# A minibinder interface with a Deinococcus S24 family peptidase

The target was an S24 family peptidase from Deinococcus.

Target sequence: MDATLVGEGSSDVYPLTAALNLDTPGPAVDHELVTPGIKRPLLLRMDSEEMLGVSSASIRPGSTLHIDQADTTPEEGRVYVLTDQDGAHVRLYTTTRLGPVFRAENRTFEDIPATEATIIGRVVSVASDYDPNLN

Starting minibinder: QTPQEVIQSFLRFLKNELGFSDDELEAWENMLKMVFNNHVKAVRKEAKKRGLGDMSQKGIEKIALELLMKLVEKGLRKHFVQ

This is the structural model for those sequences.
């Protein structure tokens, strides 16, 4: 079932660290519906507090990231999964006076210069636990 | 419960609770129908592999629907932001 039809509407969900080596992502942590329209879908668990904040870009830990691996040309204000020498990250792409960076919504994390990062793909959609009493 | 009823309950959730547009709902509906049909094919293939190749179409579709319901139930607990 999985090998011939995987990625056509549902997919395994992997830990965020799977971004470091997608050929050997380790065991899946879940299996979920994929947002329609993604050309090369990848589902990762948001295992980091890097994007936890108060703005509309906030992504709660435990959310599922719906990533399009075909979308690796960064654009201002979009969210990407990327890797660098420190690991796998989820960040917003933005331009500063000193050049483009990948910025965390959580202000305790420093910007990552875009030249130091490898883009895995764009976060097209985020699936978080639905609770009308939370953001 | 039928596959169409399961799909429509999810689409109603996306529309009424999450505010999805008609174009987005159409894309989700088409994808969910494809998912169900792929489950039917996969269940039939697995049944043949296990020597159950004479399982009825109704029996196959029941299992395929249970697989779809599991995915939909997870999705009904999610807030999708695009």
């Amino acid at each position: 079932m999985d090998a011939t039809l995987v990625g056509e509407g549902s997919s395994d969900v992997y830990p965020l660290t799977a971004a470091l080596n997608l050929d050997t992502p380790g065991p899946a942590v879940d299996h979920e519906l994929v947002t329609p329209g993604i050309k090369r879908p990848l589902l990762l668990r948001m295992d980091s507090e890097e994007m936890l904040g108060v703005s509309s870009a906030s992504i709660r830990p435990g959310s599922t990231l719906h990533i399009d691996q075909a979308d690796t040309t960064p654009e201002e204000g979009r969210v990407y999964v990327l890797t660098d020498q420190d690991g796998a990250h989820v960040r917003l792409y933005t331009t500063t006076r000193l050049g483009p960076v990948f910025r965390a919504e959580n202000r305790t994390f420093e910007d990552i210069p875009a030249t130091e990062a490898t883009i895995i793909g764009r976060v097209v959609s985020v699936a978080s636990d639905y609770d009308p009493n939370l953001n | 419960q039928t596959p169409q009823e399961v799909i429509q309950s999810f689409l109603r959730f996306l529309k009424n609770e999450l505010g999805f547009s008609d174009d987005e709902l159409e894309a989700w509906e088409n994808m969910l129908k494809m998912v169900f049909n792929n489950h039917v094919k996969a269940v039939r293939k697995e049944a043949k592999k296990r020597g159950l190749g004479d399982m009825s179409q109704k029996g196959i579709e029941k299992i395929a629907l249970e697989l779809l319901m599991k995915l939909v139930e997870k999705g009904l607990r999610k807030h999708f932001v695009q």

All structures and binding outcomes described here came from computation, and none was measured.

## The binder's helices

The first mutant carried H39L, in helix 2 of the binder, and was predicted to bind more weakly than the starting design. His39 had no lasting partner, whereas leucine reached the target's Leu5. Elsewhere, binder Met31 lost touch with target Leu33, and binder Leu71 with target Ser10. In this setting, those losses may have outweighed the new hydrophobic contact.

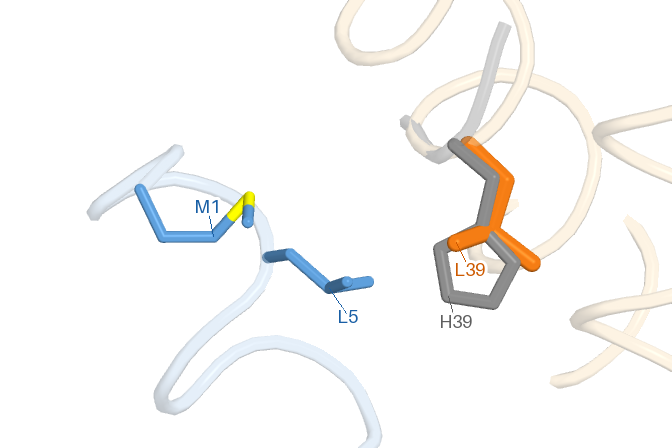
H39L near target Met1 and Leu5, with the old side chain gray, the new one orange and target residues blue. Throughout, dashed lines are the polar contacts of just the one model drawn; some don't hold up in repeat predictions, and the text doesn't count them.

Combining A42N in helix 2 with L67Q and L71I in helix 3 had a negative predicted effect. Positions 42 and 67 made no consistent target contact before or after. Ile71 kept leucine's contacts with target His31, Glu32 and Leu33 but missed Ser10. Either its branched shape or the added polarity in the helices could have been responsible.

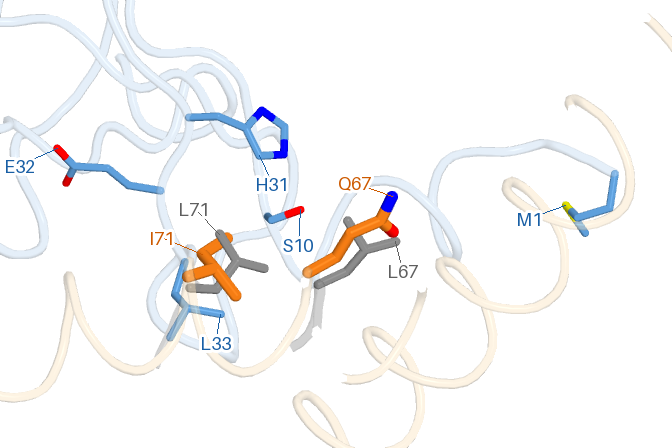
L71I and L67Q with target Met1, Ser10, His31, Glu32 and Leu33.

F13L, in helix 1, also scored below the starting design. Neither side chain engaged the target persistently, so the contacts did not explain the result.

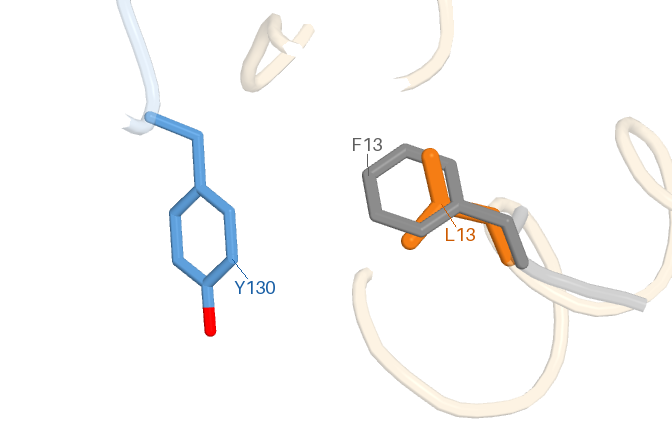
F13L beside target Tyr130.

With W28V and L32V together in helix 2, predicted binding was far weaker, and no reliable bound arrangement emerged. The binder's Trp28 had spanned target Leu33, Thr35 and Pro36, while its Leu32 also rested against Leu33. Valine is smaller and less suited to helices, so the pair probably undermined this hydrophobic surface. The starting sequence remained the working design.

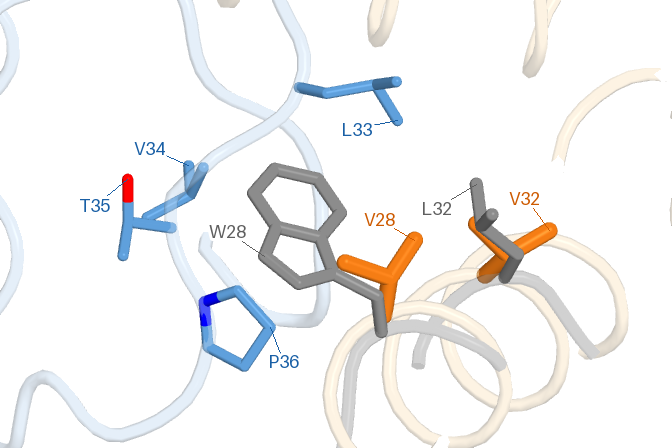
W28V and L32V, laid onto the earlier design's pose, with target Leu33, Val34, Thr35 and Pro36.

## Helix 2 and the strand pairing

The M31Q mutant, altered in helix 2, was predicted to bind more tightly and became the working design. Methionine had lain against target Gly9, Leu33 and Pro36. Glutamine kept Gly9 and Pro36, gave up Leu33, and donated a hydrogen bond to the backbone of target Val34. An amide can satisfy a backbone carbonyl that methionine merely covers, which plausibly explained the gain, even though binder Lys78 lost its salt bridge to target Glu32.

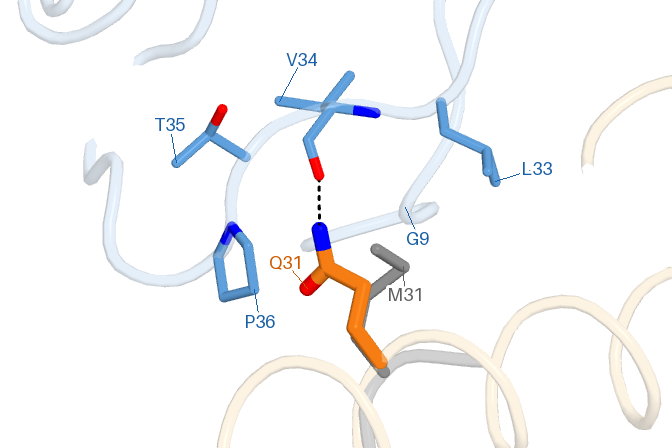
M31Q with target Gly9 and Leu33 through Pro36.

E29K in helix 2, paired with V81I in the binder's strand, left predicted binding about the same. Position 29 had no regular partner with either charge. Ile81 made the same hydrogen bonds as valine to the backbone of target Ser125 and Val126, and binder Val35 picked up target Leu33. Neither substitution was kept.

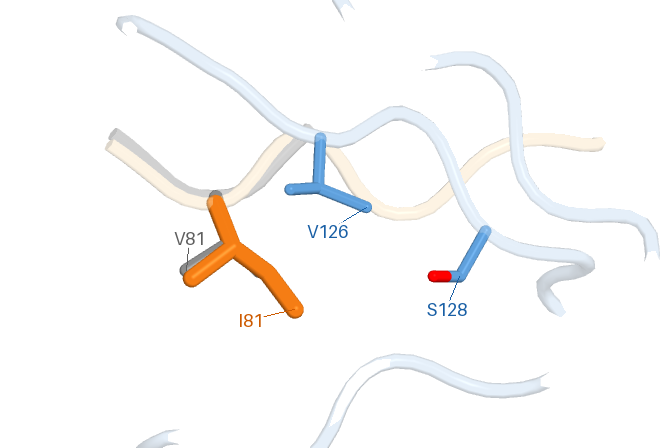
V81I beside target Val126 and Ser128.

R77K, at the end of helix 3, likewise scored level with the working design and was set aside. Both residues bonded to target Tyr130 backbone to backbone, an interaction that a swap between long, positive side chains would be expected to preserve.

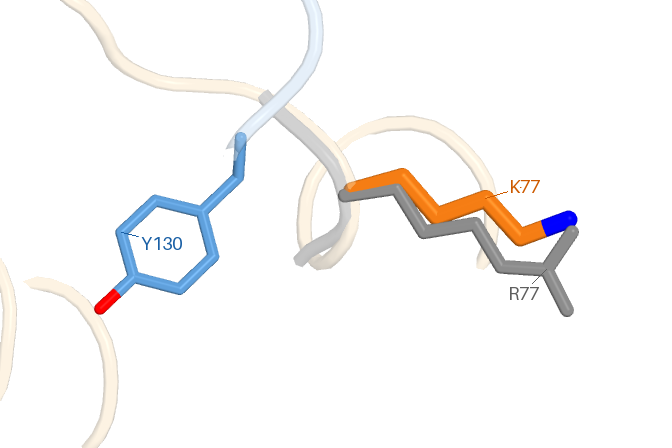
R77K next to target Tyr130.

For Q31L, the predicted effect was negative. Leucine still touched target Gly9 and Pro36, but it could not supply the hydrogen bond to the backbone of target Val34. Since methionine had also fared worse than glutamine, the site appeared to want more than hydrophobic bulk.

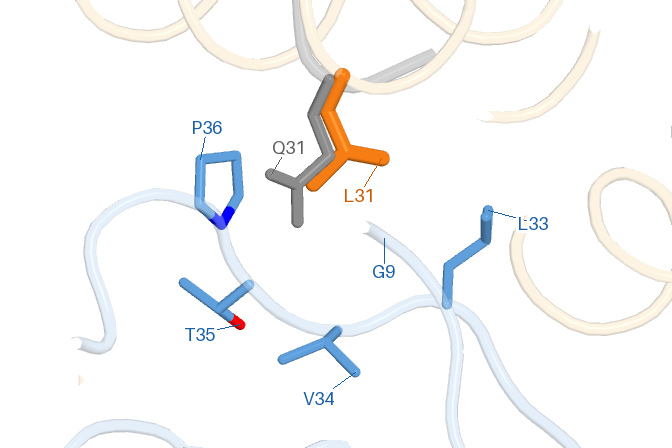
Q31L with target Gly9 and Leu33 through Pro36.

A mutant bearing Q31N and M34K in helix 2 and K78R in the strand was predicted to bind more weakly. Asn31 retained glutamine's contacts, including the hydrogen bond. Lys34 lost methionine's contact with target Gly7 but formed a salt bridge to target Glu8. Arg78 kept target Ala127 and Asp129, and added a salt bridge to Glu32, a hydrogen bond to Thr64 and contact with Ser128. It also approached the target's positively charged Arg45. Repulsion there, or asparagine's shorter reach, may have offset the additions.

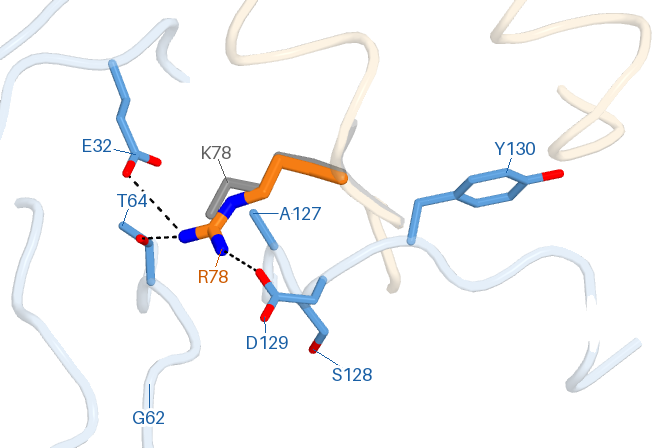
K78R among target Glu32, Thr64, Ala127, Ser128 and Asp129.

## Around the target's Leu33 and Glu8

Predicted binding became far weaker when helix 3 received L71V and K74F. Leu71 had covered target His31, Glu32 and Leu33, but valine reached only Leu33. Lys74 had formed a salt bridge to target Asp30 and a hydrogen bond to the His31 backbone, whereas phenylalanine only grazed those residues. Binder Val35 gained target Leu33, and binder Val81 lost its bond to target Ser125. Both substitutions loosened contact with one target strand, so their shares could not be separated.

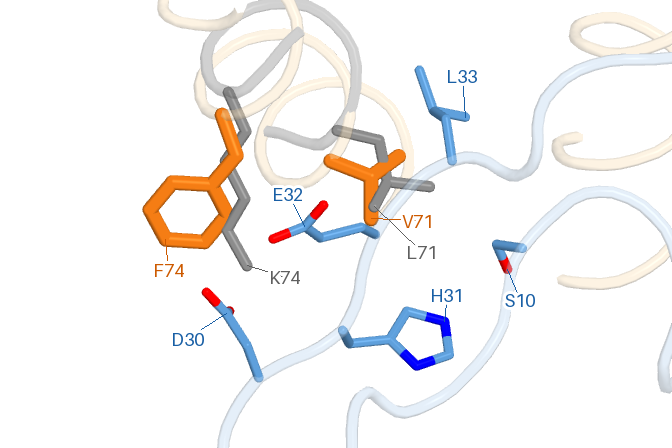
L71V and K74F with target Ser10 and Asp30 through Leu33.

M34K alone made no clear difference to predicted binding and was not retained. Methionine had lain against target Gly7 and Glu8, while lysine only brushed Glu8, this time without a salt bridge. Binder Asn38 gained a hydrogen bond to the Glu8 backbone, and binder Glu46 met target Met1, perhaps compensating. This suggested that M34K had not by itself caused the earlier decline with Q31N and K78R.

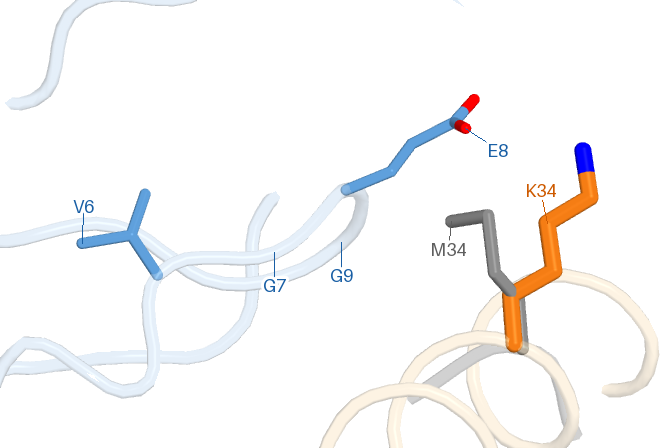
M34K beside target Val6, Gly7, Glu8 and Gly9.

The combination of L32E, M34F and L71I scored far below the working design, and its position on the target could not be predicted dependably. The binder's Leu32 and Leu71 had both contacted target Leu33, and its Met34 had met Gly7 and Glu8. Placing a carboxylate against the hydrophobic Leu33 was a likely cost, although the other substitutions could have contributed.

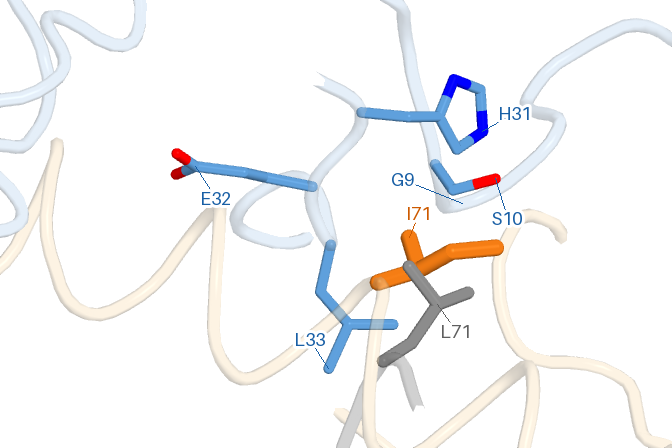
L71I, laid onto the earlier design's pose, with target Gly9, Ser10 and His31 through Leu33.

With V35I in helix 2, predicted binding was essentially unchanged, and valine stayed. Both side chains sat against target Gly9, so the extra carbon apparently fitted without finding a new partner.

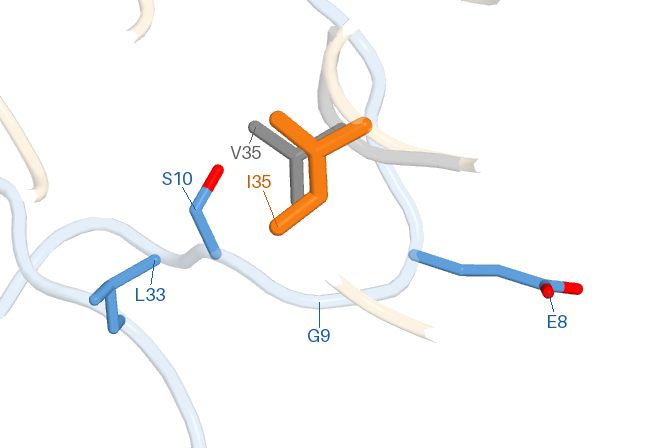
V35I near target Glu8, Gly9, Ser10 and Leu33.

## The binder's strand and its neighbouring helices

K78I, H79N and V81A, all in the binder's strand, together had a negative predicted effect. Ile78 still touched target Ala127 but lacked lysine's salt bridge to Asp129. Asn79 kept the backbone pairing with target Ser128 and the contact with Tyr130, and Ala81 kept the bonds to target Ser125 and Val126. Binder Glu17 and Phe80 gained contact with target Tyr130 and His66, respectively. The missing salt bridge was one plausible cause, and the lower strand preference of asparagine and alanine was another.

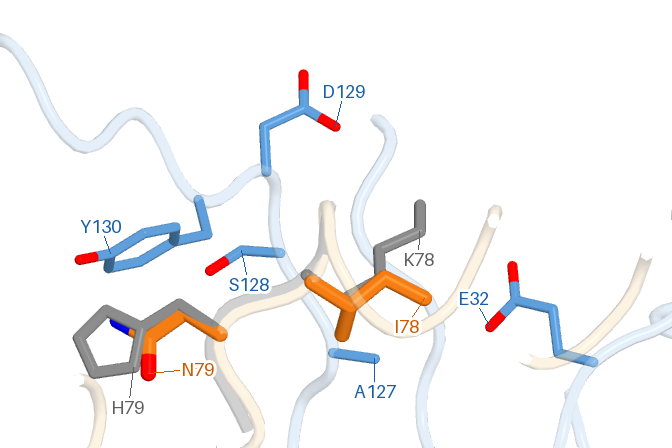
H79N and K78I with target Glu32 and Ala127 through Tyr130.

A mutant with E17M, Q31E and L71S, one in each helix, was predicted to bind far more weakly and yielded no trustworthy model of the complex. The binder's Glu17 had hydrogen-bonded to target Tyr130, its Gln31 to the Val34 backbone, and its Leu71 had covered His31 through Leu33. Methionine is a poor hydrogen-bond partner, charged glutamate cannot donate to a carbonyl, and serine offers little hydrophobic surface. Any of these could have mattered.

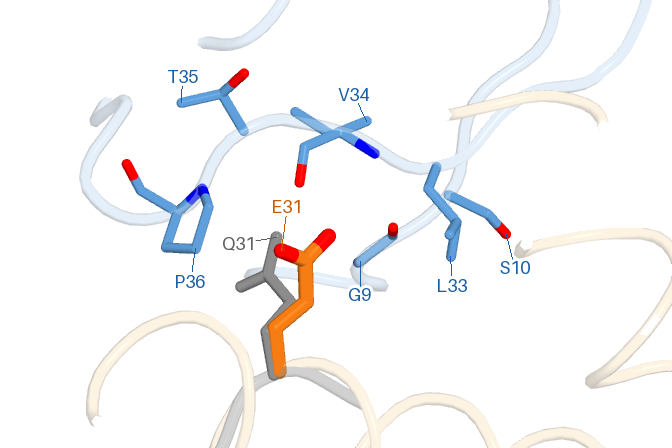
Q31E, laid onto the earlier design's pose, with target Gly9, Ser10 and Leu33 through Pro36.

Q31L with R77M scored below the working design. Leu31 again touched target Gly9 and Pro36 without bonding to Val34, while Met77 preserved the backbone bond to target Tyr130. Binder Val81 also lost its bond to target Ser125. Because Q31L alone had been unfavorable, it could account for the result without any harm from R77M.

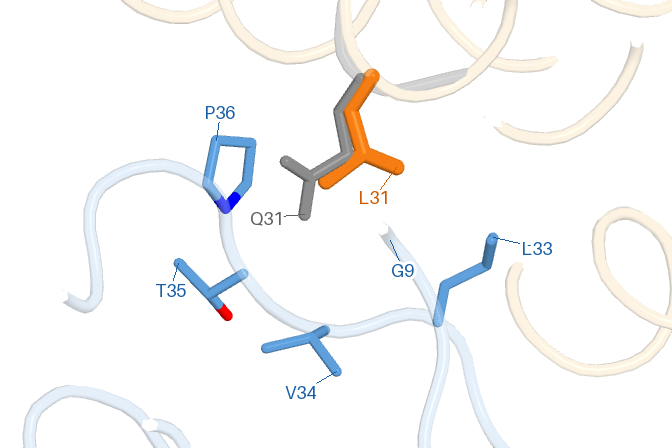
Q31L, from the mutant also carrying R77M, with target Gly9 and Leu33 through Pro36.

When R77K was joined by F80Y in the strand, predicted binding was stronger, and this mutant became the working design. Lys77 kept the backbone bond to target Tyr130, and Tyr80 leaned on target Ala127 as phenylalanine had. R77K alone had been neutral, which pointed to the tyrosine or to the combination. The added hydroxyl had no identified partner, so the contacts left the gain unexplained.

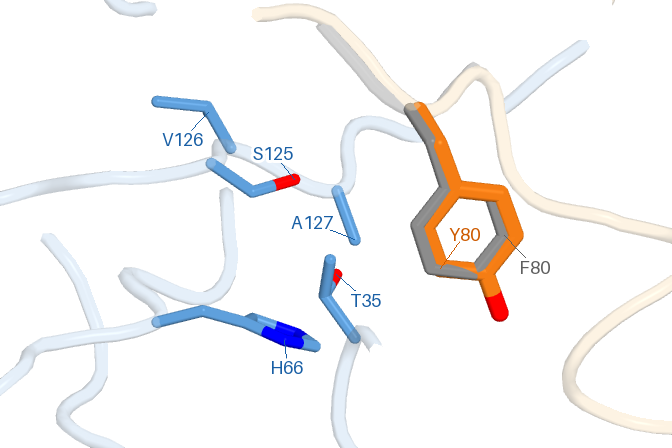
F80Y among target Thr35, His66, Ser125, Val126 and Ala127.

D22E and H39L in helix 2, together with H79K in the strand, had a positive predicted effect, and all were carried forward. Position 22 remained without a regular partner. Leu39 met target Val6, where histidine had made no lasting contact. Lys79 kept histidine's backbone pairing with target Ser128 and contact with Tyr130, although it lay near the like-charged target Arg60. Binder Glu17 and Val35 gained contact with target Tyr130 and Leu33, respectively, while binder Val81 lost its bond to target Ser125. No single substitution could be credited. H39L had been unfavorable in the starting design, where it met target Leu5, so either its effect depended on context or its companions outweighed it.

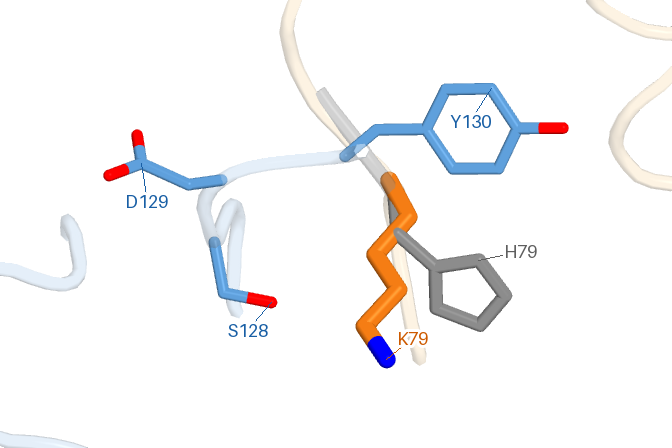
H79K beside target Ser128, Asp129 and Tyr130.

## What the target wants from a binder

This last mutant was the best design overall. It carried D22E, M31Q, H39L, R77K, H79K and F80Y, had a confidently modelled interface, and was predicted to bind far more tightly than the starting design.

Final sequence: QTPQEVIQSFLRFLKNELGFSEDELEAWENQLKMVFNNLVKAVRKEAKKRGLGDMSQKGIEKIALELLMKLVEKGLKKKYVQ

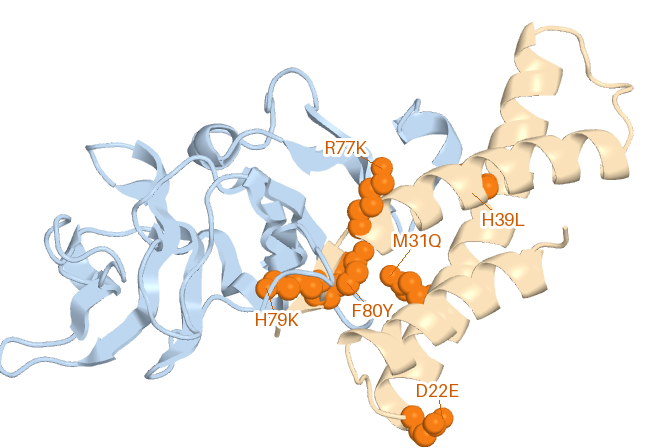
The whole final complex, with the target pale blue, the binder pale orange and side chains that differ from the start as orange spheres.

The predictions favored a hydrophobic cluster around target Leu33, supplied by the binder's Phe10, Trp28, Leu32, Val35 and Leu71, with the tryptophan extending to target Pro36. Beside it, they favored glutamine at binder position 31, able to donate a hydrogen bond to the target's Val34 backbone. This was the only gain traced to a single substitution.

The other anchor was backbone pairing of binder positions 77, 79 and 81 with target Tyr130, Ser128 and Val126, which survived several side-chain changes. Around it, the favored designs had Tyr80 against target Ala127, Glu17 bonded to target Tyr130, and lysines at 74 and 78 facing target Asp30 and Asp129. Binder positions 29, 34 and 35 tolerated some variation, and leucine at 39 was favorable only as part of a combination.

The predictions argued against methionine or leucine at binder position 31 and against leucine at 13. On the less certain evidence of combined substitutions, they also disfavored shrinking Trp28, Leu32 or Leu71, placing a charge against target Leu33, and removing the positive charge at binder position 74 or 78.